Q: The target is a YciI family protein from Actinomycetes.

Target sequence: MRYLILLKSDGDFGMPPTELFTAIGELGAEAVAAGVFVETGGLAPLDGSTLVTLAGGEITVSSEFEQSPAETVAAYTIYDVESVEEVVAWTERFFEVHRKHWPVWSGKAEIRQIFNGM

Starting binder: SEKEDYLDDLLEFLEDSRETSSPAGLVFALAFIKSYLVYPYPYSLPRDDYDKFSDKQSRVAKRVKDSDDDSEEDKEEVVSLFKDILYSFLR

Structure prediction before any mutation:
Amino acid sequence: MRYLILLKSDGDFGMPPTELFTAIGELGAEAVAAGVFVETGGLAPLDGSTLVTLAGGEITVSSEFEQSPAETVAAYTIYDVESVEEVVAWTERFFEVHRKHWPVWSGKAEIRQIFNGM
Amino acid sequence: SEKEDYLDDLLEFLEDSRETSSPAGLVFALAFIKSYLVYPYPYSLPRDDYDKFSDKQSRVAKRVKDSDDDSEEDKEEVVSLFKDILYSFLR
Repeated sequence: MRYLILLKSDGDFGMPPTELFTAIGELGAEAVAAGVFVETGGLAPLDGSTLVTLAGGEITVSSEFEQSPAETVAAYTIYDVESVEEVVAWTERFFEVHRKHWPVWSGKAEIRQIFNGM
Repeated sequence: SEKEDYLDDLLEFLEDSRETSSPAGLVFALAFIKSYLVYPYPYSLPRDDYDKFSDKQSRVAKRVKDSDDDSEEDKEEVVSLFKDILYSFLR
């Protein structure tokens, strides 16, 4: 089963400690070795991004967003796992890494199943 | 300066990663470095350099994910791209 994890974080937390990236890399390598890792990517901020809307038969293109900064996705990950509990466990480990190495950081992860081929 | 000290720490991370990390682990870490460091701060890459880096990073990540082989060439390519970002970030 594939899950999309949407990492949401808003705020100015300063520069991340470099040991955070070591620990994130180690966690990523474990996910690859376990065969659950599919893909991850950082996303550009909404500033400079594009919104395309279809409403009332009209298509509009804008660079203006009304999304709350706290709900803006900063990064995504796709895991292929046997259950949602496995994704939650991987996500808990990701947050433990932040709590240990970058305790001022805060964020949330929205976990959505991908219905493949439906 | 504080920026220079941070750059020295990041360069040390990259050198240690060459010796201790798989290319997959490094690609994973670099995805979050881009999200946490490059975009929130005022010394963003010029758009053209960012587009080149993002495209090359994506190609390397696909090779590493699909590869049966843990290539030193892939590790060096990823490290080189990240160094270019760091130097642009600190200009």

A: All structures and binding outcomes here are computed, and none is backed by experiment.

Q: What does G25->L + F28->M + K65->T do to the binder?

A: This mutant is predicted to bind more weakly than the start, which remains the current lead. Originally, F28 in binder helix 2 rests against target I24, G28, F37 and T40, binder G25 grazes target G25 and A29, and K65 in helix 3 meets target V38. Leucine may crowd the space glycine leaves, but the mutant has no reliable placement to inspect.

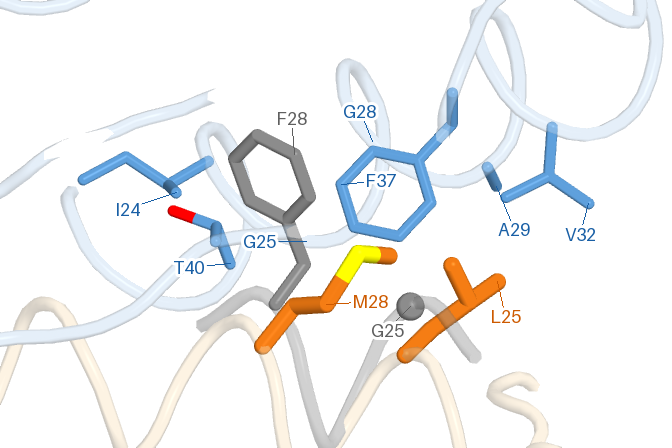
F28->M and G25->L near target I24, G25, G28 and F37, with old side chains gray, new ones orange and target residues blue. Here and below, any dashes link polar atoms that lie close in one sampled model; a bond that most other predictions lack is treated as absent in the text.

Q: How about Y36->A + Y41->M?

A: Weaker binding is expected, and the docking is uncertain. Binder Y36, in helix 2, nestles among target L7, L20, F21, H98 and W102 and hydrogen-bonds to H98, while the binder's loop residue Y41 touches target M15. Alanine offers neither ring nor hydroxyl, a plausible cost, though the edits cannot be separated.

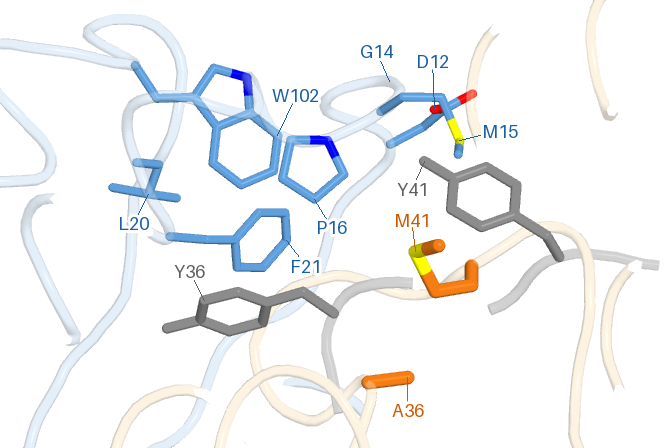
Y36->A and Y41->M beside target M15, L20, F21 and W102.

Q: And L10->S + A29->H?

A: It is predicted to bind more weakly, with no dependable arrangement. L10 in binder helix 1 covers target T18 and F21, which small, polar serine would do poorly. Binder A29 in helix 2 skims target F21, I24 and G25, where histidine may not fit.

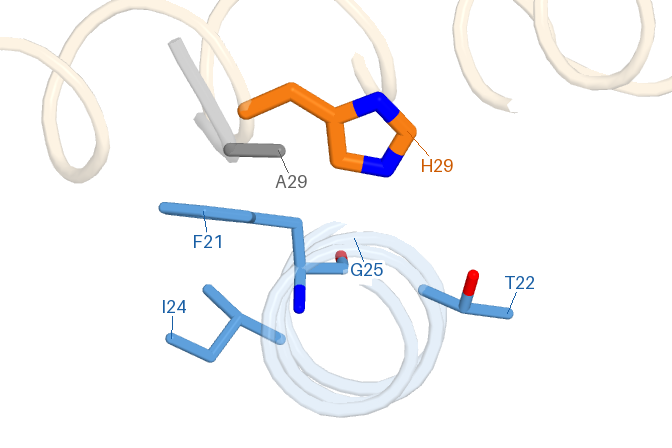
A29->H with target F21, T22, I24 and G25.

Q: What if the pair is K3->R + A29->H?

A: This too is expected to be a weaker binder, its position unresolved. K3 in binder helix 1 only brushes target M15, and arginine keeps its charge, so suspicion falls on the shared histidine.

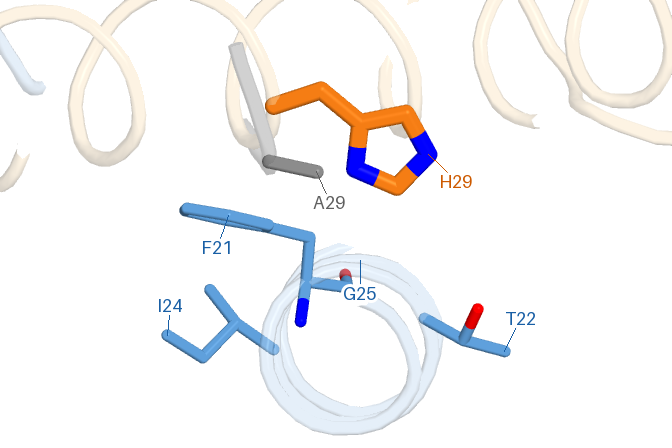
A29->H facing target F21, I24 and G25.

Q: What comes of Y6->S + F13->L + G25->N?

A: The mutant is predicted to bind more weakly and has no trustworthy docking. In binder helix 1, Y6 lies against target M15 and P16 and hydrogen-bonds to the P16 backbone, while F13 covers target F21 and T22. Shrinking both rings probably sacrifices packing, and asparagine may crowd binder position 25.

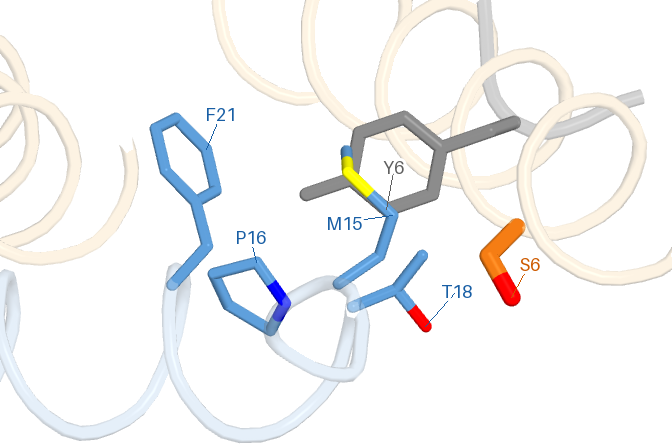
Y6->S near target M15, P16, T18 and F21.

Q: Does S17->A + K75->R change anything?

A: Predicted binding is about the same, so the start stays. These positions, in binder helices 1 and 4, make no lasting target contact before or after. Binder F89 loses touch with target M15 at no evident cost.

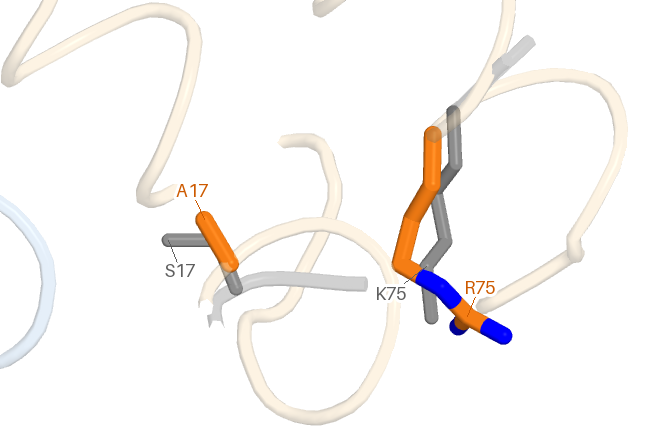
S17->A and K75->R, with no target residue close enough to draw.

Q: What about F13->W alone?

A: It is predicted to bind more tightly and becomes the current lead. Like phenylalanine, tryptophan contacts target F21, but it also reaches T18 and hydrogen-bonds to T22. A broader ring carrying an NH donor seems to suit this mix of aromatic and hydroxyl side chains.

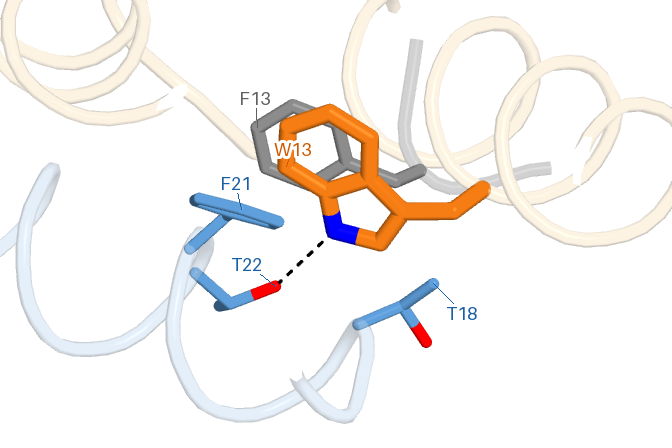
F13->W beside target T18, F21 and T22.

Q: How does F28->Y + A29->N compare?

A: It is expected to bind about as well as the current lead, and is not kept. Tyrosine retains target I24, G28 and F37, loses T40 and hydrogen-bonds to Y79. Asparagine keeps alanine's contact with target F21, bonds to its backbone and reaches I24. The new hydrogen bonds may merely repay the cost of taking polar groups out of water.

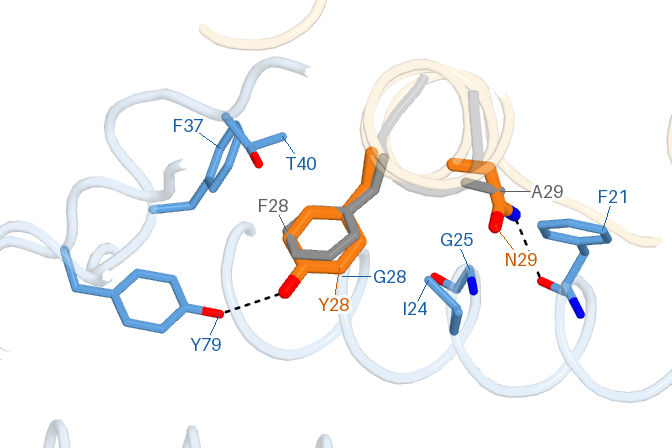
F28->Y and A29->N among target F21, I24, F37 and Y79.

Q: And A24->T + A31->L?

A: This is expected to be a stronger binder and takes over as the current lead. In binder helix 2, threonine extends alanine's contact with target V32 to target A29, perhaps through its methyl group. Position 31 stays marginal, near target T40. Binder F28 shifts from target I24 to V32, and binder S35 loses its hydrogen bond to the target A74 backbone, so the source of the gain is unclear.

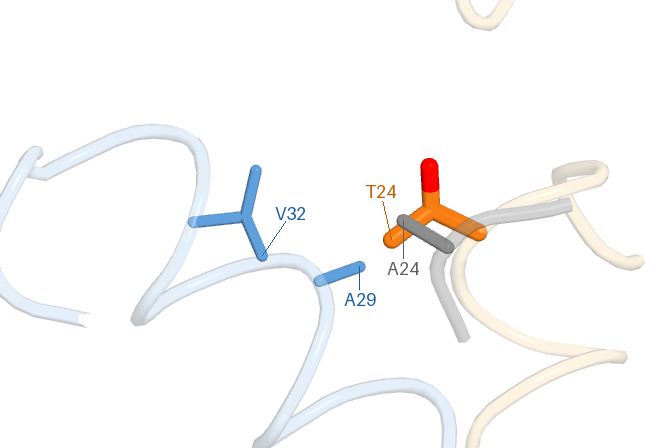
A24->T next to target A29 and V32.

Q: What does P40->T + D74->K do?

A: The prediction is essentially unchanged, as is the current lead. Neither position, in binder helices 2 and 4, engages the target steadily with either side chain.

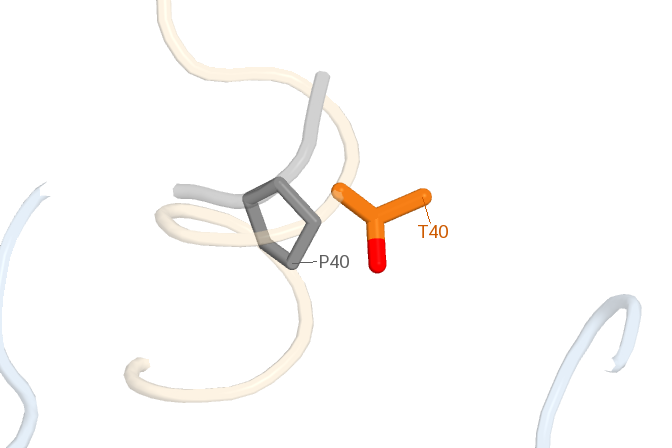
P40->T, with no target residue within drawing range.

Q: How does F32->I + Y36->F fare?

A: It is predicted to bind more weakly. In binder helix 2, isoleucine keeps F32's contacts with target F21 and I24 but falls short of F94. Phenylalanine at 36 keeps target P16 and W102 but loses L20 and, lacking a hydroxyl, the hydrogen bond to H98. Either loss could matter.

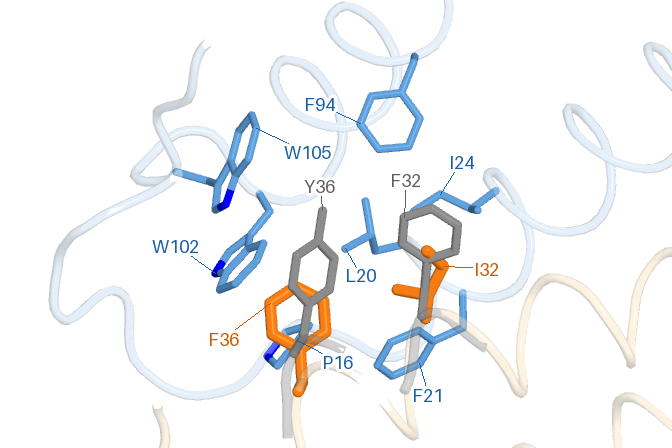
Y36->F and F32->I among target P16, F21, I24, F94 and W102.

Q: What about Y6->W + L10->E?

A: A weaker binder is expected, though the contacts do not show why. Tryptophan preserves tyrosine's interactions with target M15 and P16, and glutamate touches target T18 as well as leucine's partner, F21. Placing a charge against that nonpolar ring may be costly.

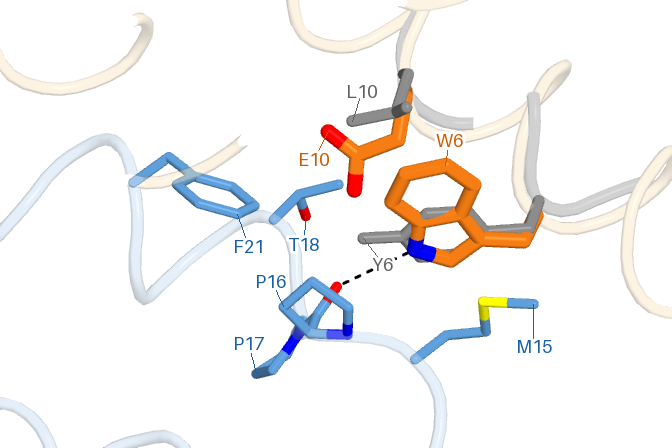
Y6->W and L10->E near target M15, P16, T18 and F21.

Q: And K3->A + F28->Y + R47->Q?

A: This mutant is predicted to bind more weakly. Tyrosine trades target V32 for I24, keeping G28 and F37, with no hydrogen bond to Y79 this time. Binder positions 3 and 47, the latter in helix 3, lose faint contacts with target M15 and A44 respectively. No single cause stands out.

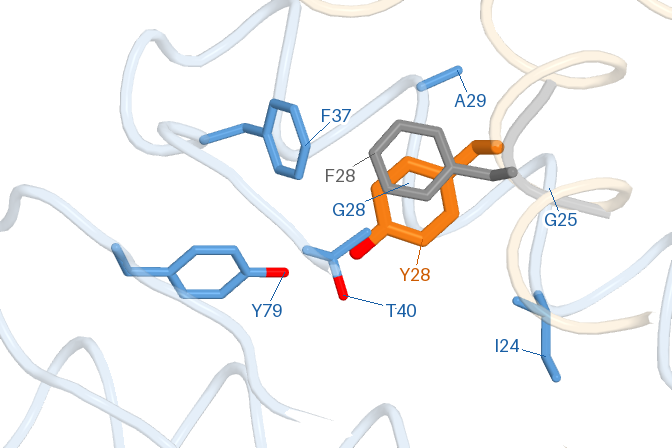
F28->Y with target I24, G28, F37 and Y79.

Q: What happens with F28->A alone?

A: It is expected to be a weaker binder. Phenylalanine spans target G28, V32 and F37, whereas alanine only grazes target I24, G25 and G28. Those glycines leave a shallow hollow on the target helix that a methyl group probably cannot fill.

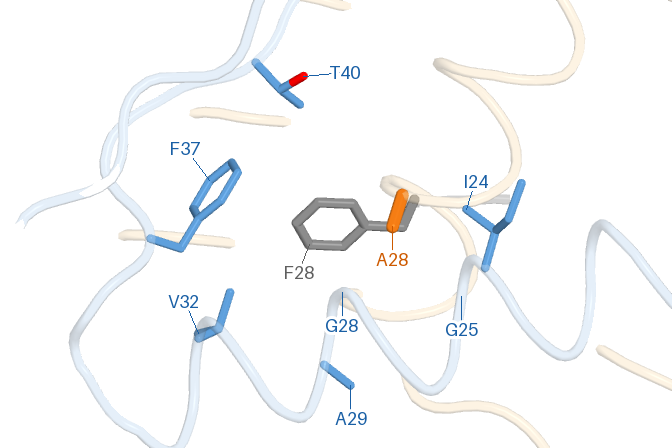
F28->A facing target I24, G25, G28, V32 and F37.

Q: How about D9->E + F28->I + P40->T?

A: It is predicted to bind more tightly, making it the current lead. In binder helix 1, the longer glutamate settles against target T18, which aspartate scarcely reached. Isoleucine gives up target V32 and F37 but sits against G25 and G28, suggesting that nonpolar bulk can serve here without a ring. Binder T40 stays off the interface. The credit cannot be divided.

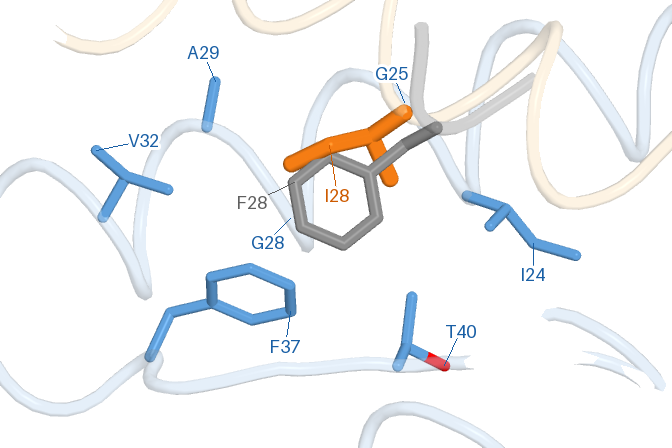
F28->I near target G25, G28, V32 and F37.

Q: What does S21->M + Y39->H do?

A: This is expected to be a stronger binder and becomes the current lead. In a binder loop, methionine reaches target T22 and G25, where serine had no steady partner. In helix 2, histidine keeps tyrosine's contacts with target P45 and A74, drops A44 and hydrogen-bonds to the L43 backbone. Binder V38 and Y50 also pick up target P45 and A44 respectively. Both added packing and the polar ring may help.

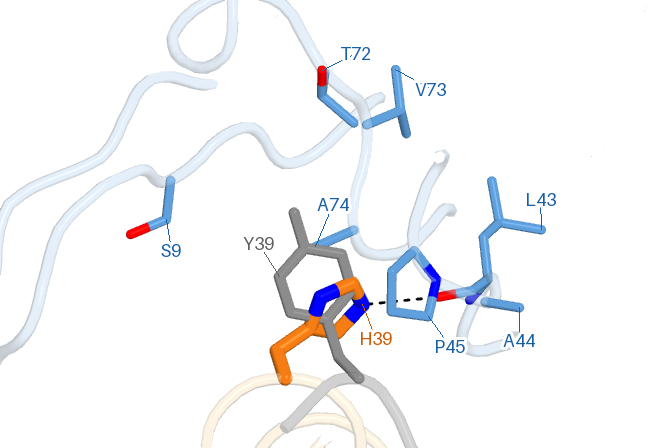
Y39->H beside target L43, A44, P45 and A74.

Q: Which design comes out best overall?

A: That last mutant, predicted to bind far more tightly than the start, with a confidently modelled interface. It carries D9->E + F13->W + S21->M + A24->T + F28->I + A31->L + Y39->H + P40->T.

Final binder: SEKEDYLDELLEWLEDSRETMSPTGLVIALLFIKSYLVHTYPYSLPRDDYDKFSDKQSRVAKRVKDSDDDSEEDKEEVVSLFKDILYSFLR

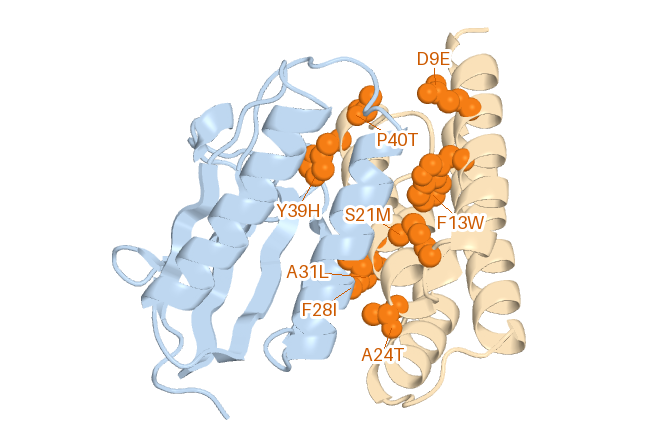
The final complex, with the target pale blue, the binder pale orange and side chains that differ from the start as orange spheres.

Q: What does this target want from a binder?

A: The predictions favor nonpolar cover around target F21, supplied by binder L10, W13, A29 and I33, with a few well-placed hydrogen bonds. Tryptophan at 13, bonding to target T22, is the only gain isolated to one edit. Binder position 28 needs hydrophobic bulk over the target's glycines.

Evidence from combined edits favors keeping binder Y6 at target P16, F32 at F94 and Y36 at H98. It also favors binder T24 near target V32, M21 near T22 and H39 at the L43 backbone.

The predictions discourage alanine at binder position 28 and, less certainly, serine or glutamate at 10, larger residues at 25, histidine at 29, and removing the ring at 32 or the hydroxyl at 36. Editing only positions away from the interface brings no predicted benefit.